Shaping a nanobody against a DUF4404 domain-containing protein

The starting design is a 118-residue nanobody that lays its three CDR loops and part of its framework against a largely helical face of a DUF4404 domain-containing protein. Every structure and every effect on binding described here is predicted by computation rather than measured.

The target, possibly a single domain of the protein: MQESINSVIDTVTSQLDDSPMKDLLSSALKSCADERMSELEMLLMAKKQGQLSEDEFQLELDRERLLVEAEMLTWQIAAKADVQKVVNKTFHALAKTIL

The starting binder: EVQLVESGGGLVQPGRSLTLSCAASGFTVSDFFMGWYRQAPGKQRELVAAIYDGKIIYADSVKGRFTISRDNAKNSIYLQMNSLRPEDTALYYCARGEVINGYTRFVWGQGTQVTVSS

Co-folded model of the target and the binder:
């Protein structure tokens, strides 16, 4: 599960322009997602096993997205728009790919 | 004037250790995001390690081998590099990062060369 989440992060961040910011955003996002890993794993597993409706899953996933976004913003490593873009893309990809 | 001066690079054998230093002037290192980046010939500059507000990030490739630290009294940051491998060969840069008016800006040092070979 953690390897699948990190693979999604790598894929999303590989689409960023080559800059010092690309690897920093990737590493920061992995660090923040790792702090939430047990919650994310439980949520994805519950979706896979049919224990959540699509609406319930999206609500809970959005709560996790906001927590990760807030933590990344405390790093002050990138503009808010850049943080939101990479976090939104990552969580959108997670919702579509149960890896 | 804001300046970053790296030192401590050199030629070492695989498995050995080096400590890089970055002396800062014109600002206080504890007030800013500070990091080490590296660039090998023909490759993109990549993050190695960074520190801000007590939080530390490492690139996956160096976790467990490299340690970043900060000495506020000397206004410096350090990179302790253990168990060096040939793939660690690169020009290592100290960097200060900040967000100004919605844009990220970096100030870079001149770099210090680390070469790991037999």
């Amino acid at each position: 599960m953690q390897e699948s989440i990190n693979s999604v992060i790598d894929t999303v961040t590989s689409q960023l322009d080559d800059s010092p910011m690309k690897d920093l955003l990737s590493s920061a996002l992995k660090s923040c997602a790792d702090e939430r890993m047990s919650e994310l794993e439980m949520l994805l597993m519950a979706k896979k096993q049919g224990q959540l409706s699509e609406d319930e899953f999206q609500l809970e996933l959005d709560r996790e997205r906001l927590l990760v976004e807030a933590e990344m913003l405390t790093w002050q490593i990138a503009a808010k728009a850049d943080v939101q873009k990479v976090v939104n893309k990552t969580f959108h990809a997670l919702a579509k790919t149960i890896l | 004037e804001v300046q970053l001066v790296e030192s401590g690079g050199g030629l070492v054998q695989p498995g050995r250790s080096l400590t890089l230093s970055c002396a800062a002037s014109g600002f206080t290192v504890s007030d800013f995001f500070m990091g080490w980046y590296r660039q090998a010939p023909g490759k993109q500059r990549e993050l190695v390690a960074a520190i801000y507000d007590g939080k530390i990030i490492y690139a996956d490739s160096v976790k467990g081998r490299f340690t970043i630290s900060r000495d506020n009294a000397k206004n410096s940051i350090y990179l302790q590099m253990n168990s060096l491998r040939p793939e660690d060969t690169a020009l290592y840069y100290c960097a200060r990062g900040e967000v100004i008016n919605g844009y990220t800006r970096f100030v870079w040092g001149q770099g210090t060369q680390v070469t790991v070979s037999s």

Numbering runs sequentially along each chain, without an antibody scheme. Binder Phe33 rests on target Leu24 and Ile77, while CDR2 gathers around target Trp75. CDR3 reaches target Pro20 and Met21 and the loop holding Ile77 and Ala78. From the framework, Tyr37 and Trp108 cover target Pro20, Leu47 meets target Asp23 and Leu24, and Asp60 pairs with target Lys30. Each mutant is compared with the baseline, the best design up to that point.

The first mutant changes Lys55 to Arg in CDR2. The lysine forms a salt bridge with target Glu71, hydrogen-bonds to Thr74 and lies against Trp75. The modelled interaction is essentially unchanged, and lysine stays. Arginine, also long and positive, makes the same contacts.

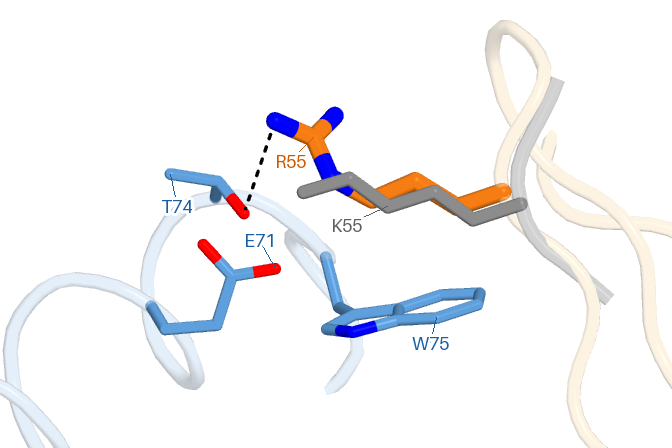
Lys55 to Arg beside target Glu71, Thr74 and Trp75, with the old side chain in gray, the new one in orange and target residues in blue. The close-ups each come from a single predicted structure, whose polar contacts are dashed; the text goes by what most predictions agree on, which may be fewer bonds.

In CDR3, Thr104 to Trp replaces a residue that only grazes target Met21, Ile77, Ala78 and Ala79. This mutant comes out behind in the prediction and is dropped. It has no reliable modelled placement, so the idea that the indole is too bulky here remains an inference.

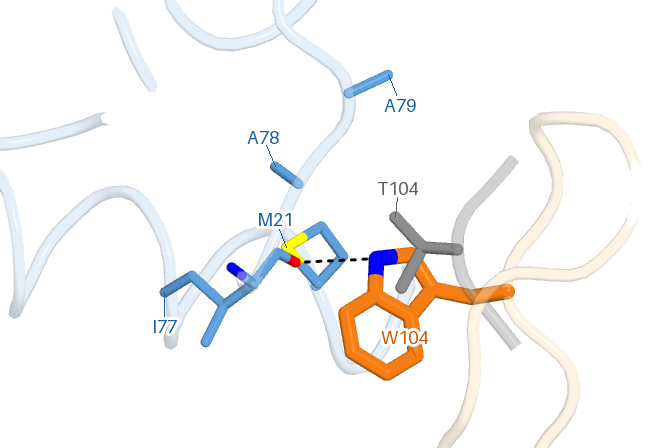
Thr104 to Trp, with target Met21, Ile77, Ala78 and Ala79.

Phe33 to Leu alters the CDR1 residue resting on target Leu24 and Ile77. The modelled interaction gets stronger, and Leu33 enters the baseline. Leucine keeps the contact with target Leu24 and gives up Ile77. A smaller, branched hydrophobic group may fit this spot more comfortably than a flat ring.

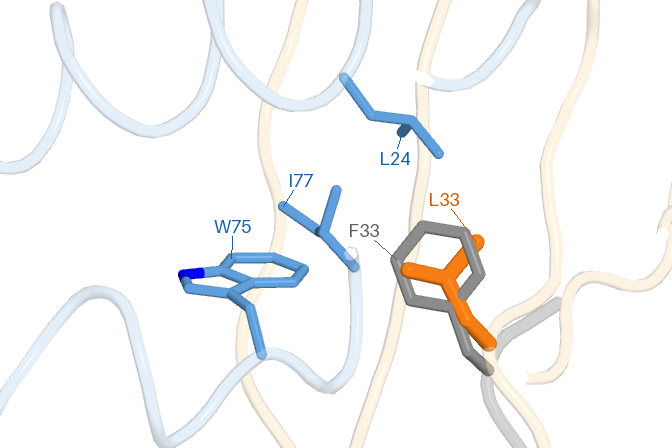
Phe33 to Leu, with target Leu24, Trp75 and Ile77.

Ile56 to Tyr changes a CDR2 residue that just brushes target Trp75. The prediction puts mutant and baseline about level, so isoleucine remains. Tyrosine makes equally slight contact, suggesting that its ring adds little to the interface.

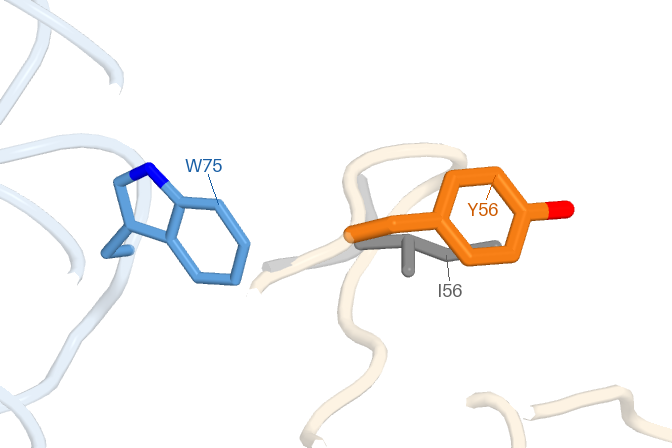
Ile56 to Tyr near target Trp75.

The next mutant combines Tyr52 to Leu with Ile56 to Thr, both in CDR2. Tyr52 lies against target Trp75 and Gln76 and hydrogen-bonds to the latter, while Ile56 skims Trp75. The pair comes out ahead in the prediction, and both are kept. Leu52 retains the packing without the hydrogen bond, and Thr56 lightly touches target Ser31 and Trp75. That hydrogen bond appears dispensable, but the gain cannot be assigned to either replacement alone.

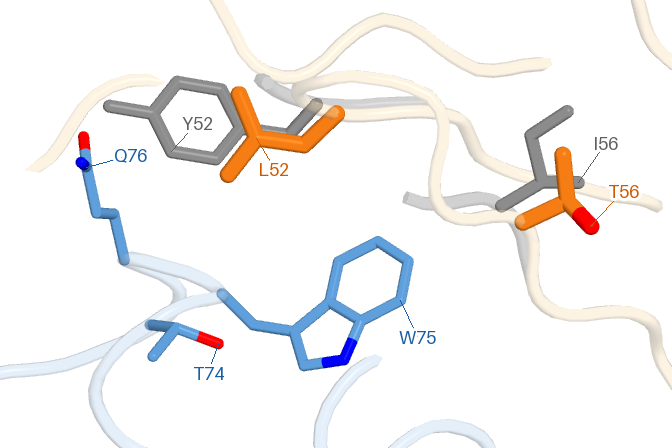
Tyr52 to Leu and Ile56 to Thr, with target Thr74, Trp75 and Gln76.

Phe106 to Tyr adds a hydroxyl to a CDR3 ring that now sits against target Pro20, Met21 and Leu24. The modelled interaction becomes much weaker, and phenylalanine stays. Tyrosine holds Pro20 and Leu24 but loses Met21. Nearby, binder Thr104 loses its packing on target Met21 and its hydrogen bond to the Ile77 backbone, and binder Leu33 shifts from target Leu24 to Ile77. A polar hydroxyl is probably costly to bury in this greasy patch and may unsettle its neighbours.

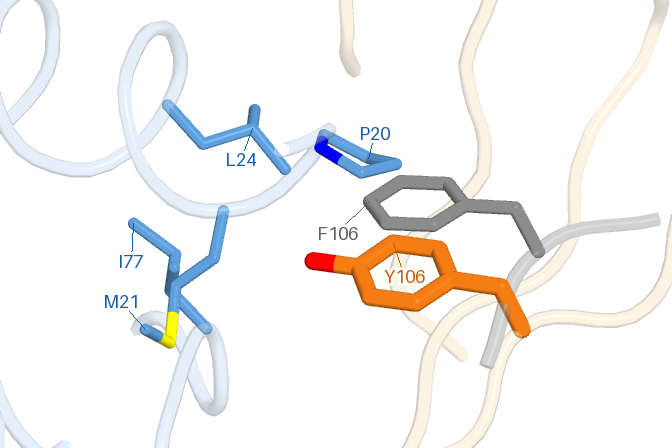
Phe106 to Tyr, with target Pro20, Met21, Leu24 and Ile77.

Binder Leu33 currently touches target Leu24 and Trp75, and the next replacement is Leu33 to Tyr. It falls far behind in the prediction and is discarded. Tyrosine contacts target Leu24 and Ile77, while binder Thr104 and Phe106 both lose target Met21, and Phe106 also loses Leu24. The larger ring plausibly interferes with how CDR3 settles.

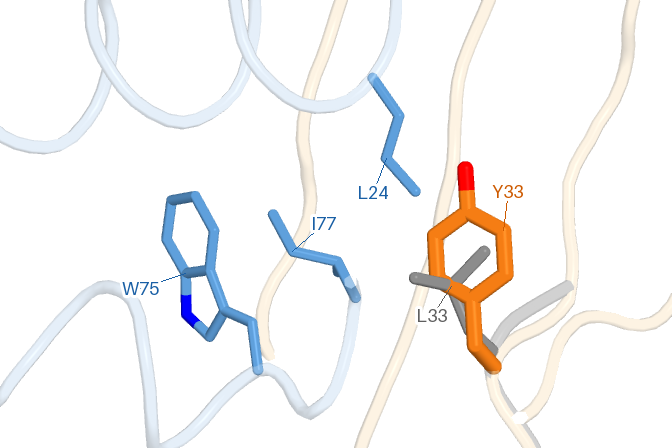
Leu33 to Tyr among target Leu24, Trp75 and Ile77.

Thr56 to Tyr and Ile57 to Phe come together in CDR2. Thr56 has only glancing contact with target Ser31 and Trp75, whereas Ile57 nestles against Ser27, Ala28 and Trp75. The result is a weaker modelled interaction, and neither is kept. Tyr56 has no lasting contact, and Phe57 reaches additionally to target Leu24 and Ile77. The backbone of binder Tyr58 gains a hydrogen bond to target Ser27, but binder Leu52 loses its packing and Lys55 its salt bridge. The added bulk may displace CDR2, so that new contacts come at the expense of existing ones.

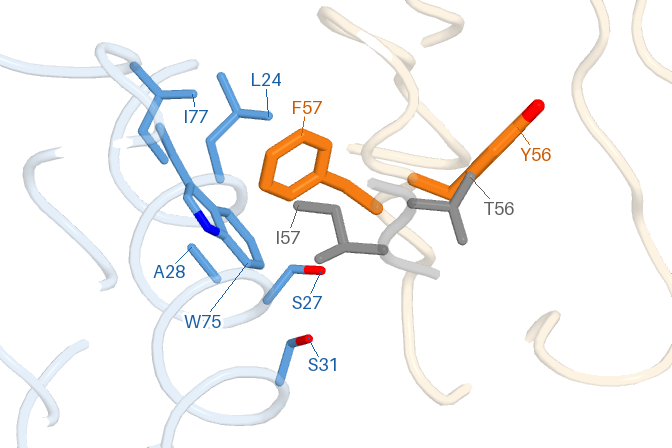
Thr56 to Tyr and Ile57 to Phe, with target Leu24, Ser27, Ala28, Ser31, Trp75 and Ile77.

Another mutant pairs Ile57 to Asn with Phe106 to Pro. The isoleucine meets target Ser27, Ala28 and Trp75, and the phenylalanine covers target Pro20, Met21 and Leu24. In the prediction it comes out far behind, leaving the baseline as it is. No dependable binding arrangement emerges. Removing hydrophobic surface at both patches is a likely cause, and proline may also distort the backbone, but these effects cannot be separated.

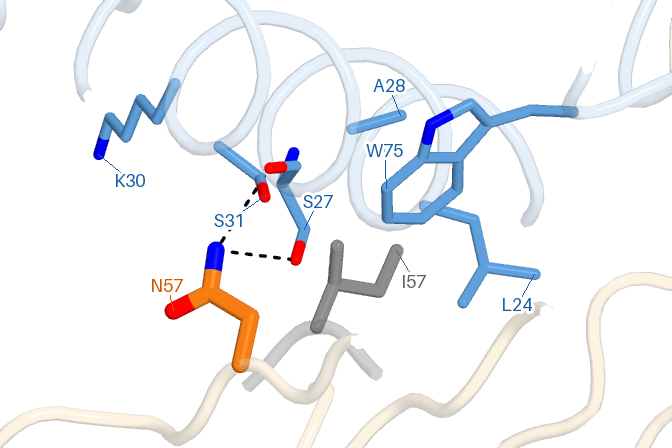
Ile57 to Asn, with target Leu24, Ser27, Ala28, Lys30, Ser31 and Trp75.

Tyr103 to Glu places a negative charge at a CDR3 position that has no persistent contact with the target. The modelled interaction strengthens, and Glu103 is carried forward. Glutamate has no persistent contact either, so the contacts do not explain the gain.

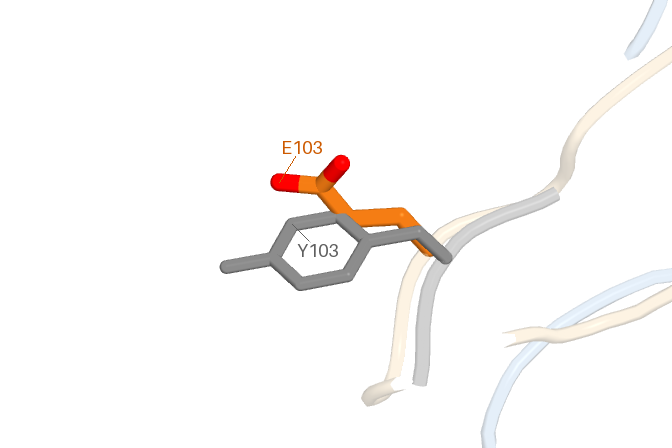
Tyr103 to Glu, with no target residue near enough to be drawn.

Also in CDR3, Val99 to Trp enlarges a side chain that leans on target Ala78. The mutant lands far behind the baseline in the prediction, and valine is retained. Tryptophan spreads along the target loop from Gln76 to Ala79, while binder Leu52 loses target Gln76 and binder Phe106 loses target Met21. The indole may act as a wedge, touching more of the loop while spoiling the fit around it.

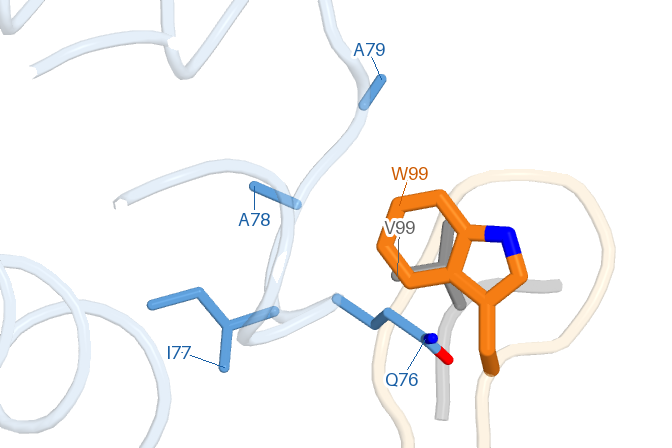
Val99 to Trp beside target Gln76, Ile77, Ala78 and Ala79.

Leu33 to Phe puts the starting residue back where leucine contacts target Leu24 and Trp75. The modelled interaction gets weaker, so leucine stays. The ring lies on target Leu24 and Ile77, and binder Gln44 regains target Asp18. However, binder Leu52 loses target Gln76, and binder Phe106 loses target Met21 and Leu24. As with tyrosine, an aromatic ring here seems to compete with neighbouring packing.

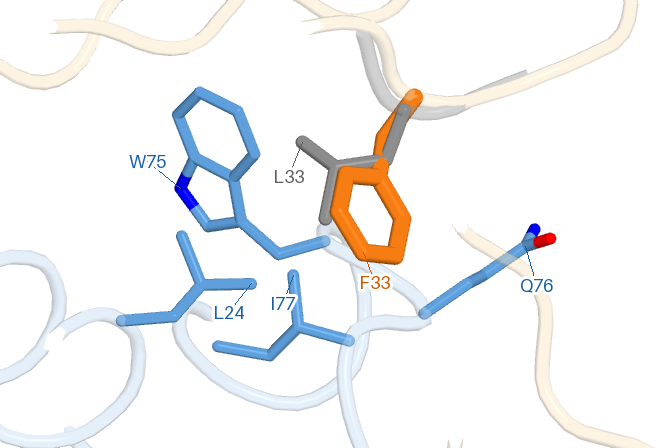
Leu33 to Phe, with target Leu24, Trp75, Gln76 and Ile77.

Ile51 to Val shortens a CDR2 residue that scarcely reaches target Trp75. There is no appreciable change in the prediction, and the baseline keeps isoleucine. Valine is just as marginal a contact, which suggests that the removed carbon does little at the interface.

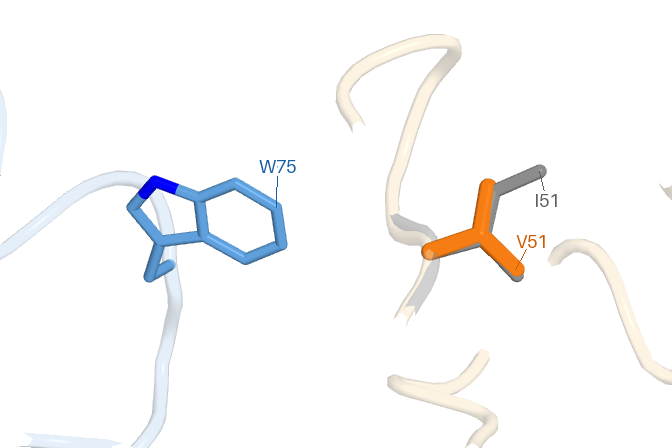
Ile51 to Val near target Trp75.

Lys55 to Arg now appears alongside Glu98 to Thr in CDR3. In this baseline the lysine hydrogen-bonds to target Thr74 and rests on Trp75, without its earlier salt bridge, and Glu98 has no stable target contact. Together they come out ahead in the prediction and join the baseline. Arg55 forms a salt bridge with target Glu71, hydrogen-bonds to both the backbone and side chain of Thr74, and lies against Thr74 and Trp75. Thr98 makes no stable contact. The guanidinium network is an attractive explanation, but arginine alone made no real difference in the starting design, so Thr98 or the intervening replacements may matter too.

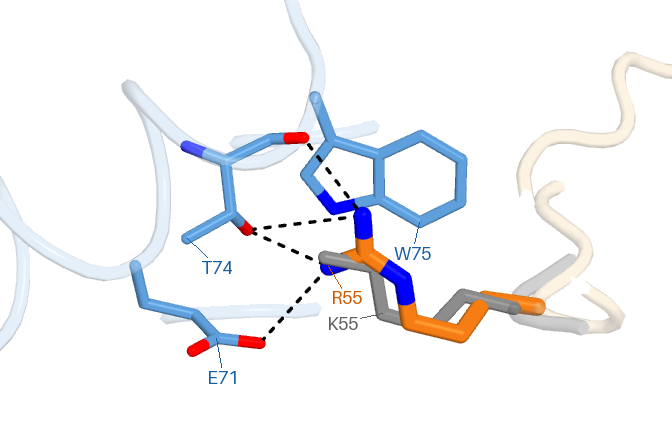
Lys55 to Arg, with target Glu71, Thr74 and Trp75.

Phe106 to Leu exchanges the ring spanning target Pro20, Met21 and Leu24 for a smaller aliphatic group. The modelled interaction weakens sharply, and the mutant is set aside. Leucine reaches only Pro20, and binder Leu33 loses a contact it has by now made with target Ile77. Hydrophobicity alone seems insufficient here without the ring's breadth.

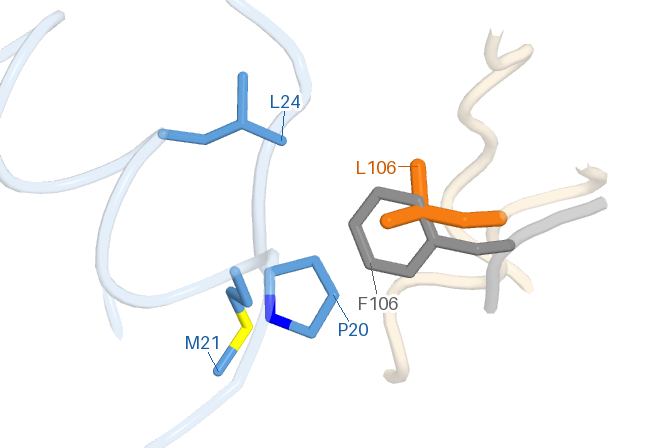
Phe106 to Leu, with target Pro20, Met21 and Leu24.

Arg55 to Leu is combined with Ile57 to His. The arginine engages target Glu71, Thr74 and Trp75, and the isoleucine sits against target Ser27, Ala28 and Trp75. This pair comes out far behind in the prediction and is not retained. Its position on the target is uncertain, so any reason rests on chemistry: leucine cannot make arginine's polar contacts, and histidine brings a polar ring to a mostly nonpolar site. Either or both could be responsible.

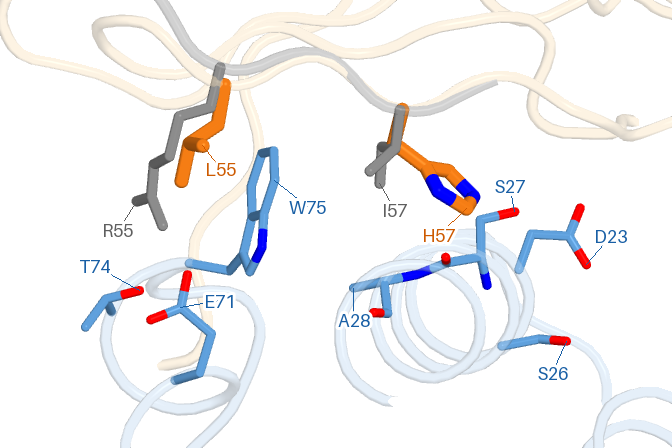
Arg55 to Leu and Ile57 to His laid onto the earlier design's pose, with target Asp23, Ser26, Ser27, Ala28, Glu71, Thr74 and Trp75.

Gly97 to Thr adds a side chain at the base of CDR3, where glycine makes no consistent target contact. The modelled interaction gets stronger, and Thr97 is kept. It lightly touches target Leu24, Gln76 and Ile77. Meanwhile binder Tyr37 loses a hydrogen bond to the target Pro20 backbone, binder Phe106 loses target Met21, and binder Asp60 comes near the similarly charged target Asp10. Threonine may fill a small gap or steady the loop, but the contacts give no clear explanation.

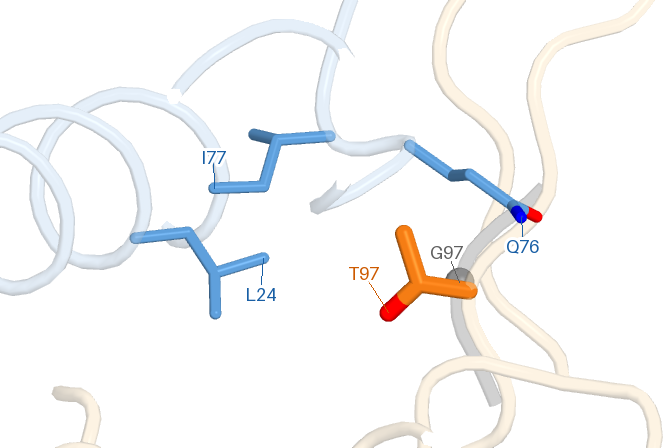
Gly97 to Thr, with target Leu24, Gln76 and Ile77.

The best design overall carries Leu33, Leu52, Arg55, Thr56, Thr97, Thr98 and Glu103. It comes out far ahead of the starting design in the prediction, and its interface is modelled with confidence.

Its sequence: EVQLVESGGGLVQPGRSLTLSCAASGFTVSDFLMGWYRQAPGKQRELVAAILDGRTIYADSVKGRFTISRDNAKNSIYLQMNSLRPEDTALYYCARTTVINGETRFVWGQGTQVTVSS

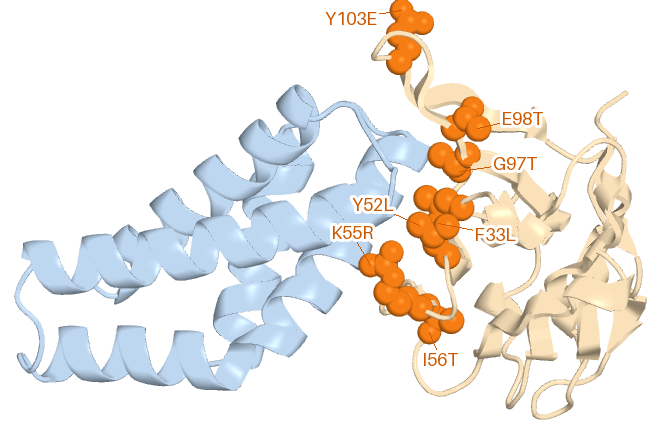
The whole final complex, with the target in pale blue, the binder in pale orange and side chains that differ from the start as orange spheres.

Against this target, the predictions favor well-fitted hydrophobic cover over its Pro20, Leu24 and Trp75. At binder position 106 they prefer phenylalanine, broad and nonpolar, to either tyrosine or leucine. At position 33 they prefer leucine to an aromatic ring, and it ends up among target Leu24, Trp75 and Ile77. Binder Leu52 and Ile57 supply aliphatic packing around target Trp75, while a long, positive side chain at 55 reaches target Glu71 and Thr74. The evidence for 52 and 57, and for needing the charge at 55, comes from paired replacements. Framework Tyr37, Leu47, Asp60 and Trp108 complete the interface, though no mutant tests them.

Along the target loop from Gln76 to Ala79, the predictions favor compact binder residues such as Thr97, Val99 and Thr104. They disfavor tryptophan at 99 or 104, aromatic rings at 33, and each tested combination that replaces Ile57. A side chain that touches more of the target can still weaken the modelled interaction, so judge each replacement by what happens to its neighbours as well.